Side-chain substitutions in a minibinder against ribosomal protein uL24

The site on large ribosomal subunit protein uL24 from Bacillota posed a problem of mixed chemistry. Its strands displayed isoleucines and valines among lysines, arginines and acidic residues, so a binder had to cover nonpolar surface while leaving the neighboring charges with either water or a partner.

The target sequence was: MKIKRDDTVIVISGDDKGTKGKVIATSPEENKVIVSGVHVVNKHTKARKEGDQAGIIKVEGAIYADKVLLYCDNCKKGVRTAYSIENGKKTRVCAKCRKKI

The starting binder, 94 residues long, was: GKWEVDSENPEIREKFRERAEEIRELAKKKGISPEELLKEFASDPDASPVQLMILGFYLAEAMPEELREKIIKAIEENADDPEKVKDAIKRILQ

Backbone model:
């Protein structure tokens, strides 16, 4: 899976298309990620007794990793990844501008 | 499958804290602690395990550090078995 925790990604399909966010969790086996501010659902709390109020908590759900691209700050868009080799060491770069991402 | 979270990464923890602040204000309005709120969600039989995991990271940022560490450890150790995550959180929070 190309997407790593702490990556900034942009959603390329679905209801959250165009949303940029930080990857907070990954599941490589399921090819899924959780992205801050993406697939946000409302969880309602209970009103338990007189004077208690129900409230809403926002929490992210998982999305498939193929619904996002890595976001390149230099290009200002989602990009494909490439690799640059320096001294035998592989570094992930933007396929368009070749900056490290 | 197993979920991987870099729970000690400062930039990721900052995202947890931003959401934790919103949740702390709600808990204050309800007159309950963040611990009680997480226990409520962990006790919900319909709770999504993935959502509970994420709520756990958020709410743990609003807890004392010792309790936060117990919650994070419980989530990470049980990340591939949703019912174990629920049970571990409930046991810690009683």
């Amino acid at each position: 899976m190309k997407i790593k925790r702490d990556d900034t990604v942009i959603v390329i399909s679905g209801d959250d298309k165009g949303t940029k966010g930080k990857v907070i969790a990954t599941s490589p086996e399921e090819n899924k990620v959780i992205v801050s501010g993406v697939h946000v659902v409302n969880k309602h709390t209970k009103a338990r007794k007189e004077g208690d109020q129900a409230g809403i908590i926002k929490v992210e759900g998982a999305i498939y990793a193929d619904k996002v691209l890595l976001y390149c700050d230099n290009c200002k868009k989602g990009v494909r990844t490439a690799y640059s080799i320096e001294n035998g060491k592989k570094t992930r770069v933007c396929a368009k501008c070749r900056k490290k991402i | 499958g197993k979920w991987e979270v870099d729970s000690e990464n400062p930039e990721i923890r900052e995202k947890f804290r931003e959401r934790a602040e919103e949740i702390r204000e709600l808990a204050k309005k309800k007159g309950i602690s963040p611990e009680e709120l997480l226990k409520e969600f962990a006790s919900d039989p319909d709770a999504s395990p993935v959502q509970l995991m994420i709520l756990g990271f958020y709410l743990a940022e609003a807890m004392p550090e010792e309790l936060r560490e117990k919650i994070i450890k419980a989530i990470e150790e049980n990340a591939d078995d949703p019912e174990k995550v629920k049970d571990a959180i409930k046991r810690i929070l009683q």

All structures were computed, and the effect of each substitution was judged from the predicted interface rather than measured. Each variant was built on the baseline, meaning the best design up to that point. Residues below belong to the binder unless labelled as the target's.

Variant 1 carried G1→M at the N-terminus, where the glycine backbone had hydrogen-bonded to target E30. The prediction was essentially unchanged, and G1 stayed. Methionine rested against target E30 instead, while K15 lost contact with target K22. One peripheral contact had apparently replaced another of similar worth.

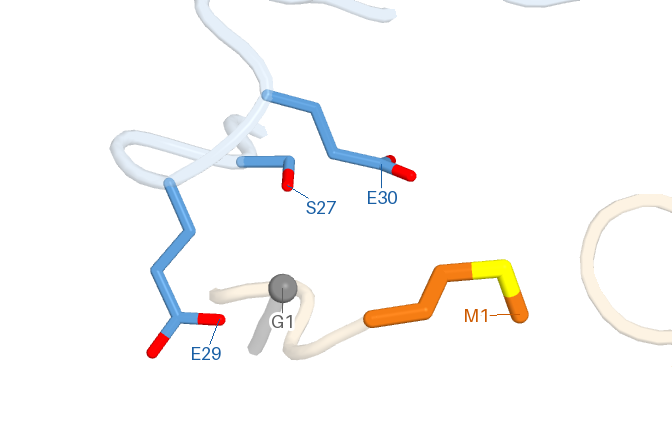
G1→M near target S27, E29 and E30, with the old side chain gray, the new one orange and target residues blue. Only one of the repeated predictions is pictured each time, with dashes for its possible hydrogen bonds; the text follows the consensus of the predictions, so the two can differ.

Variant 2 combined R19→Q in helix 1 with E40→L in helix 2. R19 had formed a salt bridge with target E60 and a hydrogen bond to the backbone of target K58, and E40 had done likewise with target R48 and the backbone of target K46. A large predicted loss followed. The binder could no longer be placed reliably, so there were no new contacts to interpret, and neither substitution could be singled out.

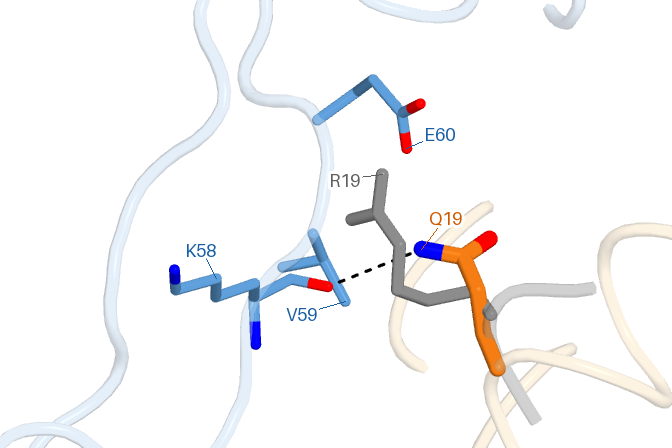
R19→Q with target K58, V59 and E60.

Variant 3 made I12→L and F16→L in helix 1. Both original residues had lain against target I24, and I12 also met target D6. The pair gave a predicted loss. L12 still reached target I24 and made a backbone hydrogen bond to target D6, but L16 only grazed the isoleucine. Thinner cover over that nonpolar side chain was a plausible cause.

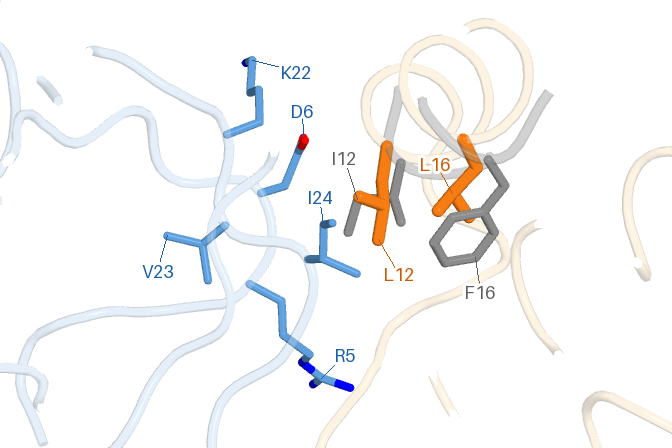
I12→L and F16→L beside target D6, K22 and I24.

Variant 4 was E40→I alone, replacing the glutamate that engaged target R48 and the backbone of target K46. It came out as a predicted loss. Isoleucine found no lasting partner, and K30 also lost its hydrogen bond to the target K46 backbone. This position, facing a charged target loop, probably suited a polar side chain better than a hydrocarbon.

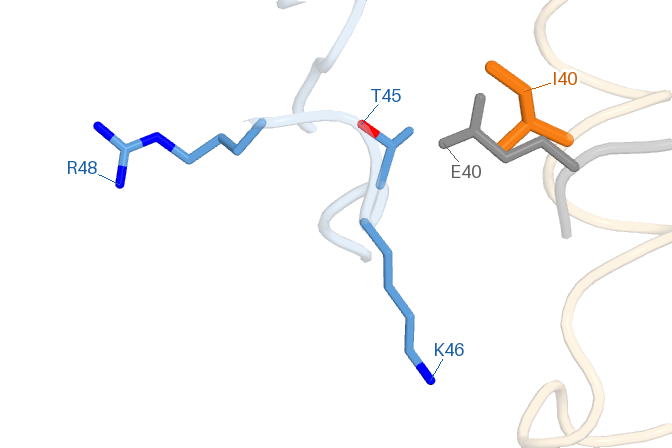
E40→I with target T45, K46 and R48.

Variant 5 paired K15→A, at a helix 1 lysine that touched target K22, with E40→F, at the same loop-facing glutamate. The result was a predicted loss. A15 scarcely reached target S36. F40 leaned on target K46, but K30 lost its links to target D52 and the target K46 backbone, and L37 left target I57. The ring seemed a poor exchange for those polar contacts, though K15→A may have contributed.

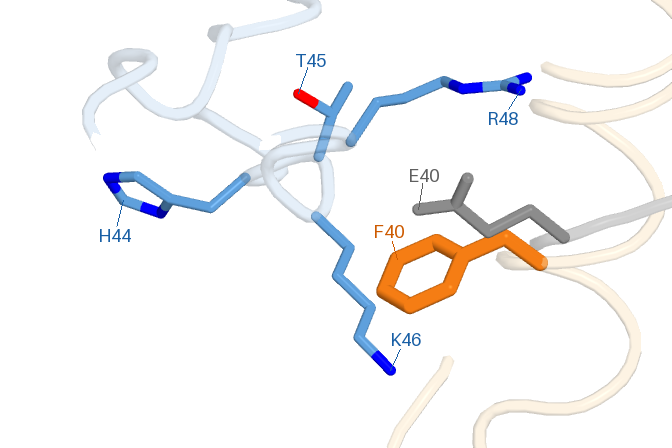
E40→F beside target H44, T45, K46 and R48.

Variant 6 introduced K15→S and R19→W, where lysine had met target K22 and arginine had held target K58 and E60. The predicted loss was large. S15 hydrogen-bonded to target S36, and W19 lay against target K58 without the arginine's polar bonds. E40 also let go of the target K46 backbone, suggesting a disturbance that spread beyond helix 1.

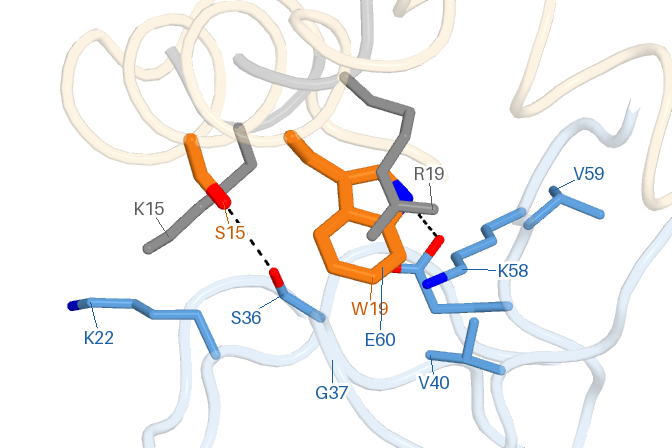
R19→W and K15→S among target K22, S36, K58 and E60.

Variant 7 joined R19→W to E4→Y. In the binder's strand, E4 had touched target R5 and P28 and paired its backbone with target T26. This brought a predicted loss. Tyrosine preserved those contacts, whereas W19 spread over target V40, K58 and E60 with no salt bridge. The bulky tryptophan was the likelier cause, although it was never tested alone.

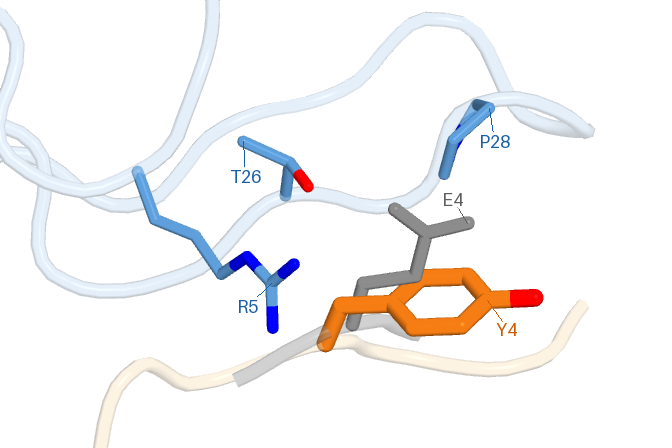
E4→Y with target R5, T26 and P28.

Variant 8 shortened adjacent helix 2 residues through E40→D and F41→L. E40 had engaged target K46 and R48, and F41 had covered target K43, T45 and I57. A predicted gain made this the new baseline. D40 kept the salt bridge and nestled against target R48, while L41 still met target K43 and I57. Elsewhere, K15 reached target S36 and Y58 reached target I24. The smaller side chains may together have let the binder settle more comfortably.

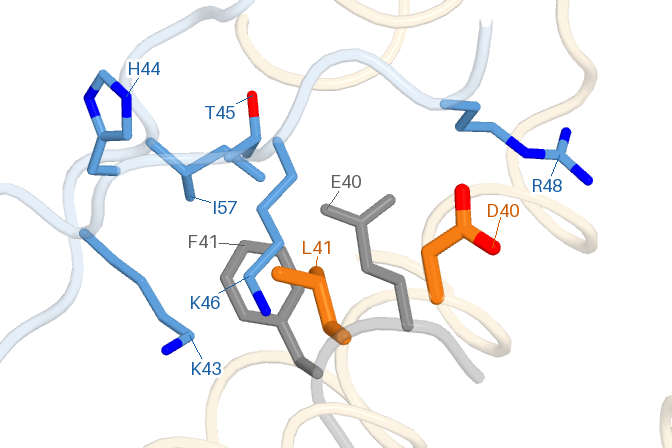
F41→L and E40→D near target K43, T45, R48 and I57.

Variant 9 carried K2→S in the N-terminal loop, whose backbone hydrogen-bonded at this position to target S27. It registered a predicted loss. Serine kept that bond, so the local contacts offered no explanation. Farther away, L37 moved from target I57 to target T45, Y58 left target I24, and R19 gained contact with target K58.

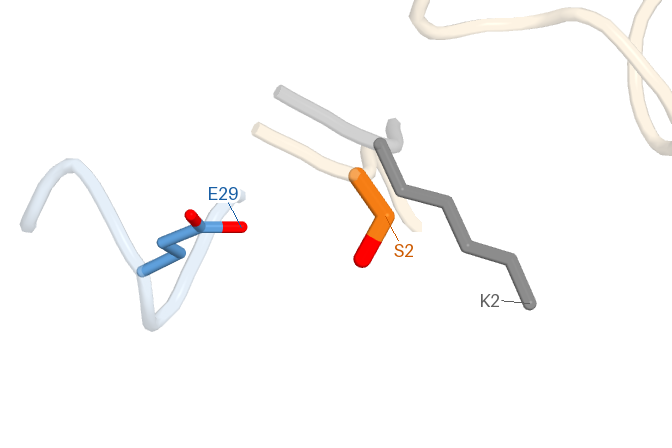
K2→S beside target E29.

Variant 10 altered helix 3 with Y58→Q and L59→F. Y58 had touched target I24 and hydrogen-bonded to target E60, while L59 had no consistent partner. The outcome was a predicted gain, and both substitutions entered the baseline. Q58 hydrogen-bonded to the backbone of target K58, F59 reached target I57, and V5 added a backbone hydrogen bond to target R5. An amide facing exposed backbone and a ring facing isoleucine both seemed well matched, but their shares could not be separated.

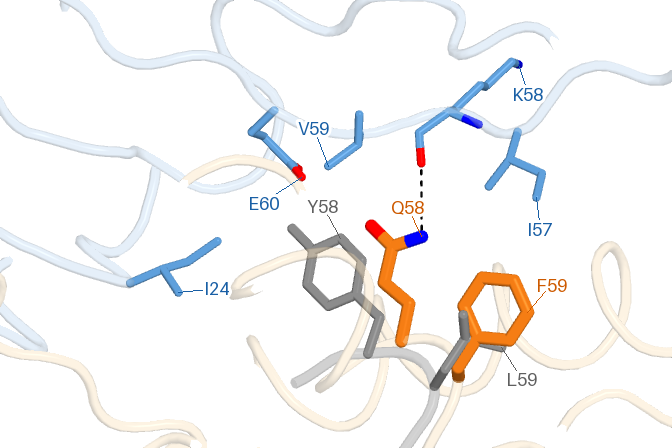
Y58→Q and L59→F with target I24, I57, K58 and E60.

Variant 11 comprised D40→E, at the aspartate paired with target R48, and Q51→E, at a helix 3 glutamine lying on target V59. Neither gain nor loss was predicted, and the baseline stood. E51 retained target V59 and formed a salt bridge with target K43, while E40 only brushed target R48. The new ion pair may have offset the lost one.

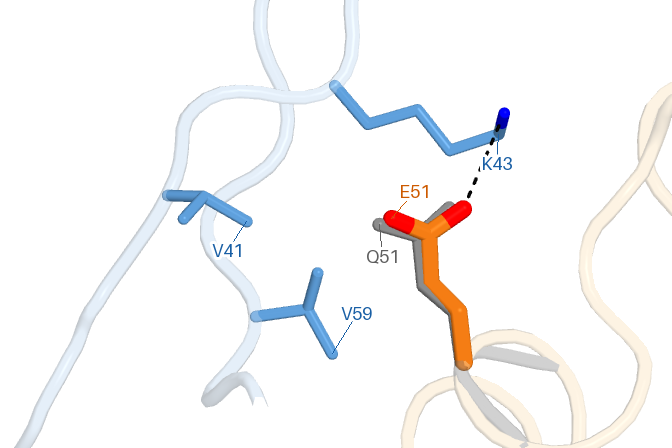
Q51→E near target V41, K43 and V59.

Variant 12 made F16→L, opposite target I24, and D44→P, at a loop aspartate then salt-bridged to target K46. Together they produced a large predicted loss. Neither new residue kept a stable hold on the target. Lost nonpolar cover, the missing charge and proline's restriction of the loop could each have mattered. F16→L had now appeared in two predicted losses, both times with another substitution.

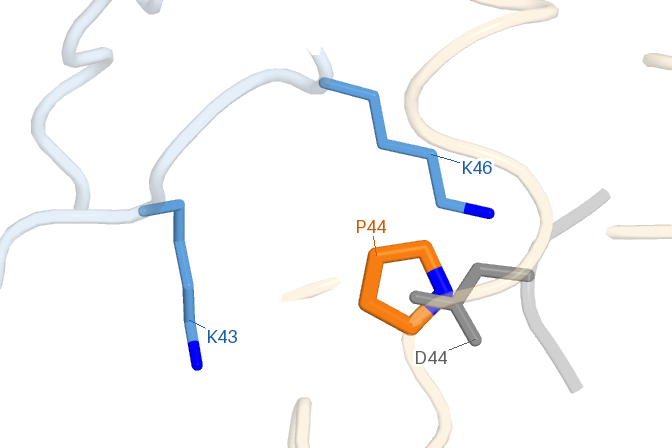
D44→P with target K43 and K46.

Variant 13 combined D6→N with D40→S. Binder D6 had touched target R5 and paired its backbone with target I24, sitting close to the like charge of target D6, and D40 had bridged to target R48. The prediction held level, so neither was kept. N6 hydrogen-bonded to target D6, while S40 made only glancing contact with target R48. Relief of repulsion may have balanced the lost bridge, or both effects may have been small.

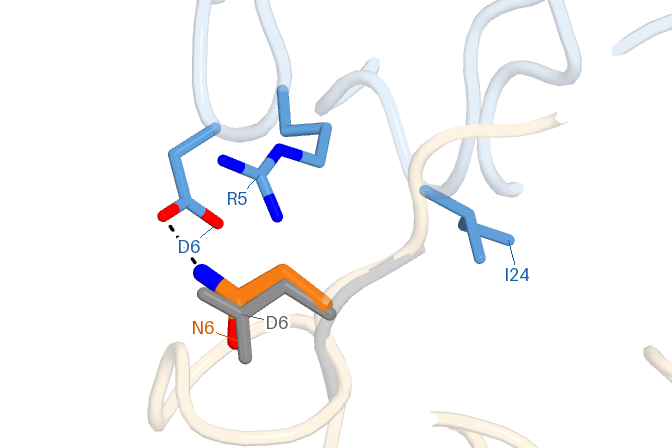
Binder D6→N beside target R5, D6 and I24.

Variant 14 placed I23→K in helix 1 and L55→P in helix 3, at residues that had contacted target I57 and V59, respectively. A large predicted loss resulted. Both replacements still met those partners, but I54 slipped off target V59 and R19 no longer lay against target K58. Proline lacks the backbone NH that a helix uses for hydrogen bonding and may have distorted helix 3. A lysine beside isoleucine could have added to the cost.

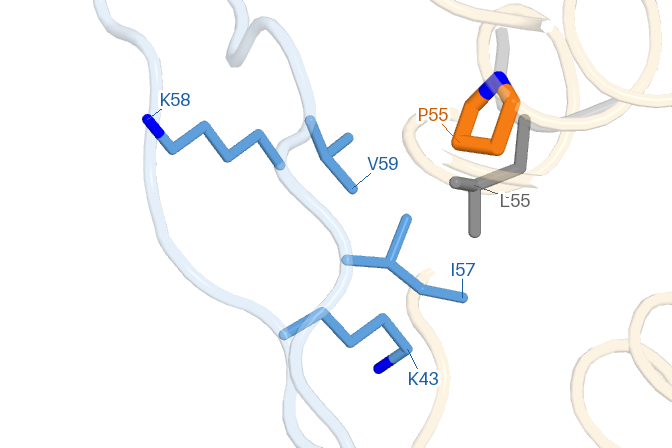
L55→P with target K43, I57, K58 and V59.

Variant 15 was D6→S alone, at the strand aspartate next to target R5, D6 and I24. It yielded a predicted gain and became the baseline. Serine hydrogen-bonded to target D6, kept the backbone pairing with target I24 and also fitted against that residue. E11 recovered a salt bridge with target K22. Trading repulsion for a hydrogen bond probably helped. Asparagine had done that too without a gain, so either serine's smaller size mattered or D40→S had masked the benefit.

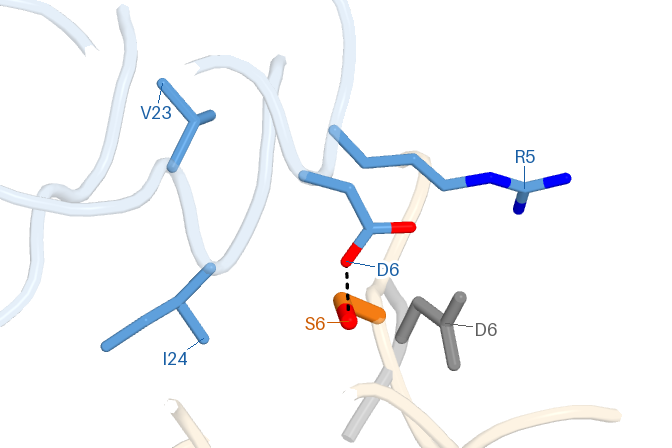
Binder D6→S beside target R5, D6, V23 and I24.

Variant 16 applied L55→P by itself to the leucine facing target V59. The predicted loss was large. Proline still touched the valine, but I23 and L26 both withdrew from target I57, and L41 from target K43. This substitution was therefore damaging in the model without I23→K, probably because a deformed helix 3 displaced the neighboring helices.

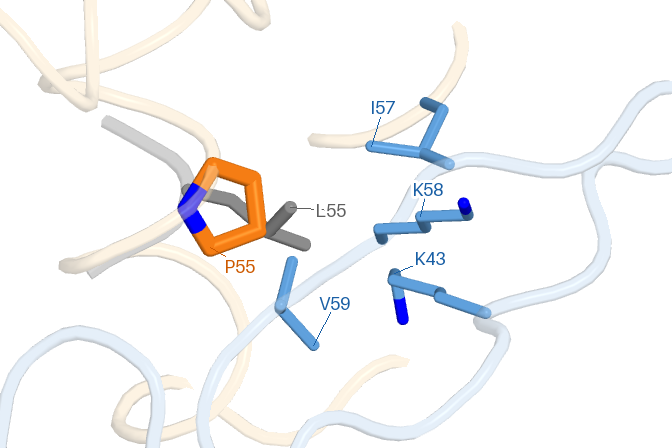
L55→P near target K43, I57, K58 and V59.

Variant 17 carried F59→D, replacing the ring that lay on target I57. This led to a large predicted loss. Aspartate made no persistent target contact, and D40 lost its salt bridge to target R48. Since the earlier L59 had also lacked a partner, the missing contact was perhaps only part of the cost, with the rest coming from a charge in nonpolar surroundings.

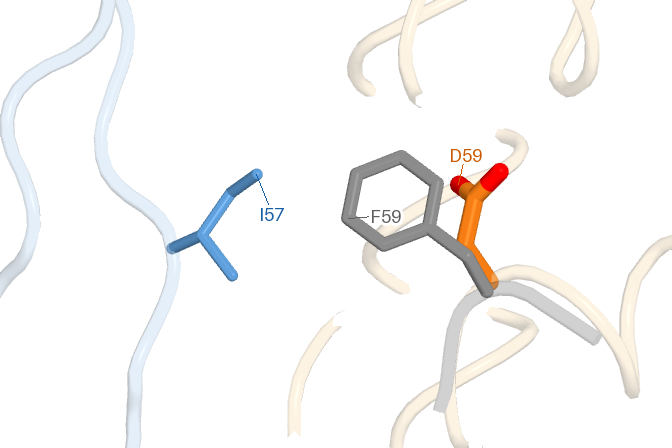
F59→D with target I57.

Variant 18 paired K30→Y with L41→E. From helix 1, K30 had bridged to target D52 and hydrogen-bonded to the backbones of target K46 and Q53, while L41 had touched target K43. No appreciable change was predicted, and the baseline was retained. Y30 hydrogen-bonded to target T45 and the target G55 backbone and rested on target R48, and E41 formed a salt bridge with target K43. A different polar network apparently served about as well.

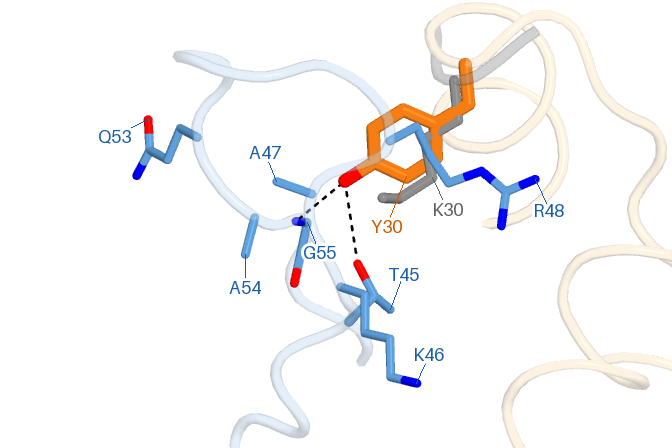
K30→Y among target T45, K46, R48, Q53 and G55.

Variant 19 isolated R19→Q, at the arginine that contacted target K58 and bridged to target E60. The prediction stayed about the same, and R19 remained. Glutamine hydrogen-bonded to target E60, suggesting that a neutral polar partner was enough. This pointed toward E40→L, or the combination, as the trouble in variant 2, although the baseline had since changed.

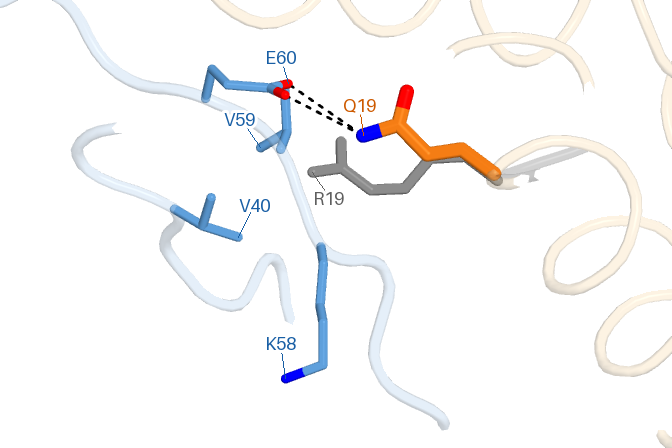
R19→Q near target V40, K58, V59 and E60.

The best design overall was variant 15, carrying D6→S, E40→D, F41→L, Y58→Q and L59→F. It showed a large predicted gain over the start, and its interface was modelled with confidence.

Its sequence was: GKWEVSSENPEIREKFRERAEEIRELAKKKGISPEELLKDLASDPDASPVQLMILGFQFAEAMPEELREKIIKAIEENADDPEKVKDAIKRILQ

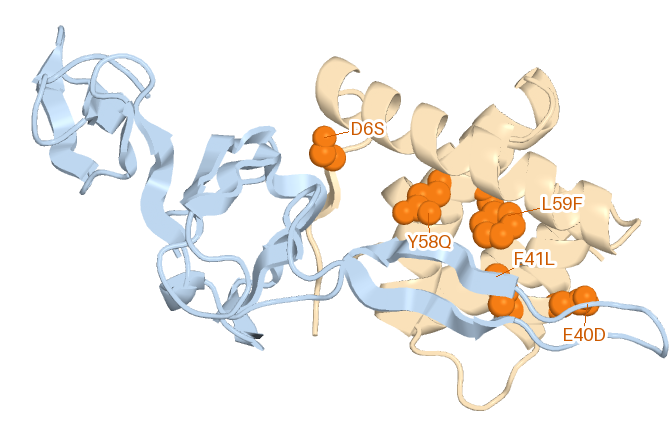
The whole final complex, with the target pale blue, the binder pale orange and side chains that differ from the start as orange spheres.

Taken together, the predictions favored a binder that paired a short strand with the backbone of target I24 and T26 and covered the target's exposed aliphatic residues with nonpolar side chains. I12 and F16 covered target I24, while I23, L26 and F59 gathered around target I57. I54 and L55 met target V59, and W3, which was never varied, lay across target A25 to S27 and K32 to I34.

Around that core, the predictions favored polar partners: a small, neutral hydrogen bonder at position 6 facing target D6, arginine or glutamine at 19 facing target E60, and a side chain at 30 able to hydrogen-bond in or beside the target loop. Aspartate at 40 with leucine at 41, and glutamine at 58 with phenylalanine at 59, were favored as pairs. The predictions disfavored a hydrophobic residue at 40, proline at 55, aspartate at 59 and, for unclear reasons, serine at 2. Tryptophan at 19, leucine at 16 and proline at 44 were also suspect, though only on the evidence of paired substitutions.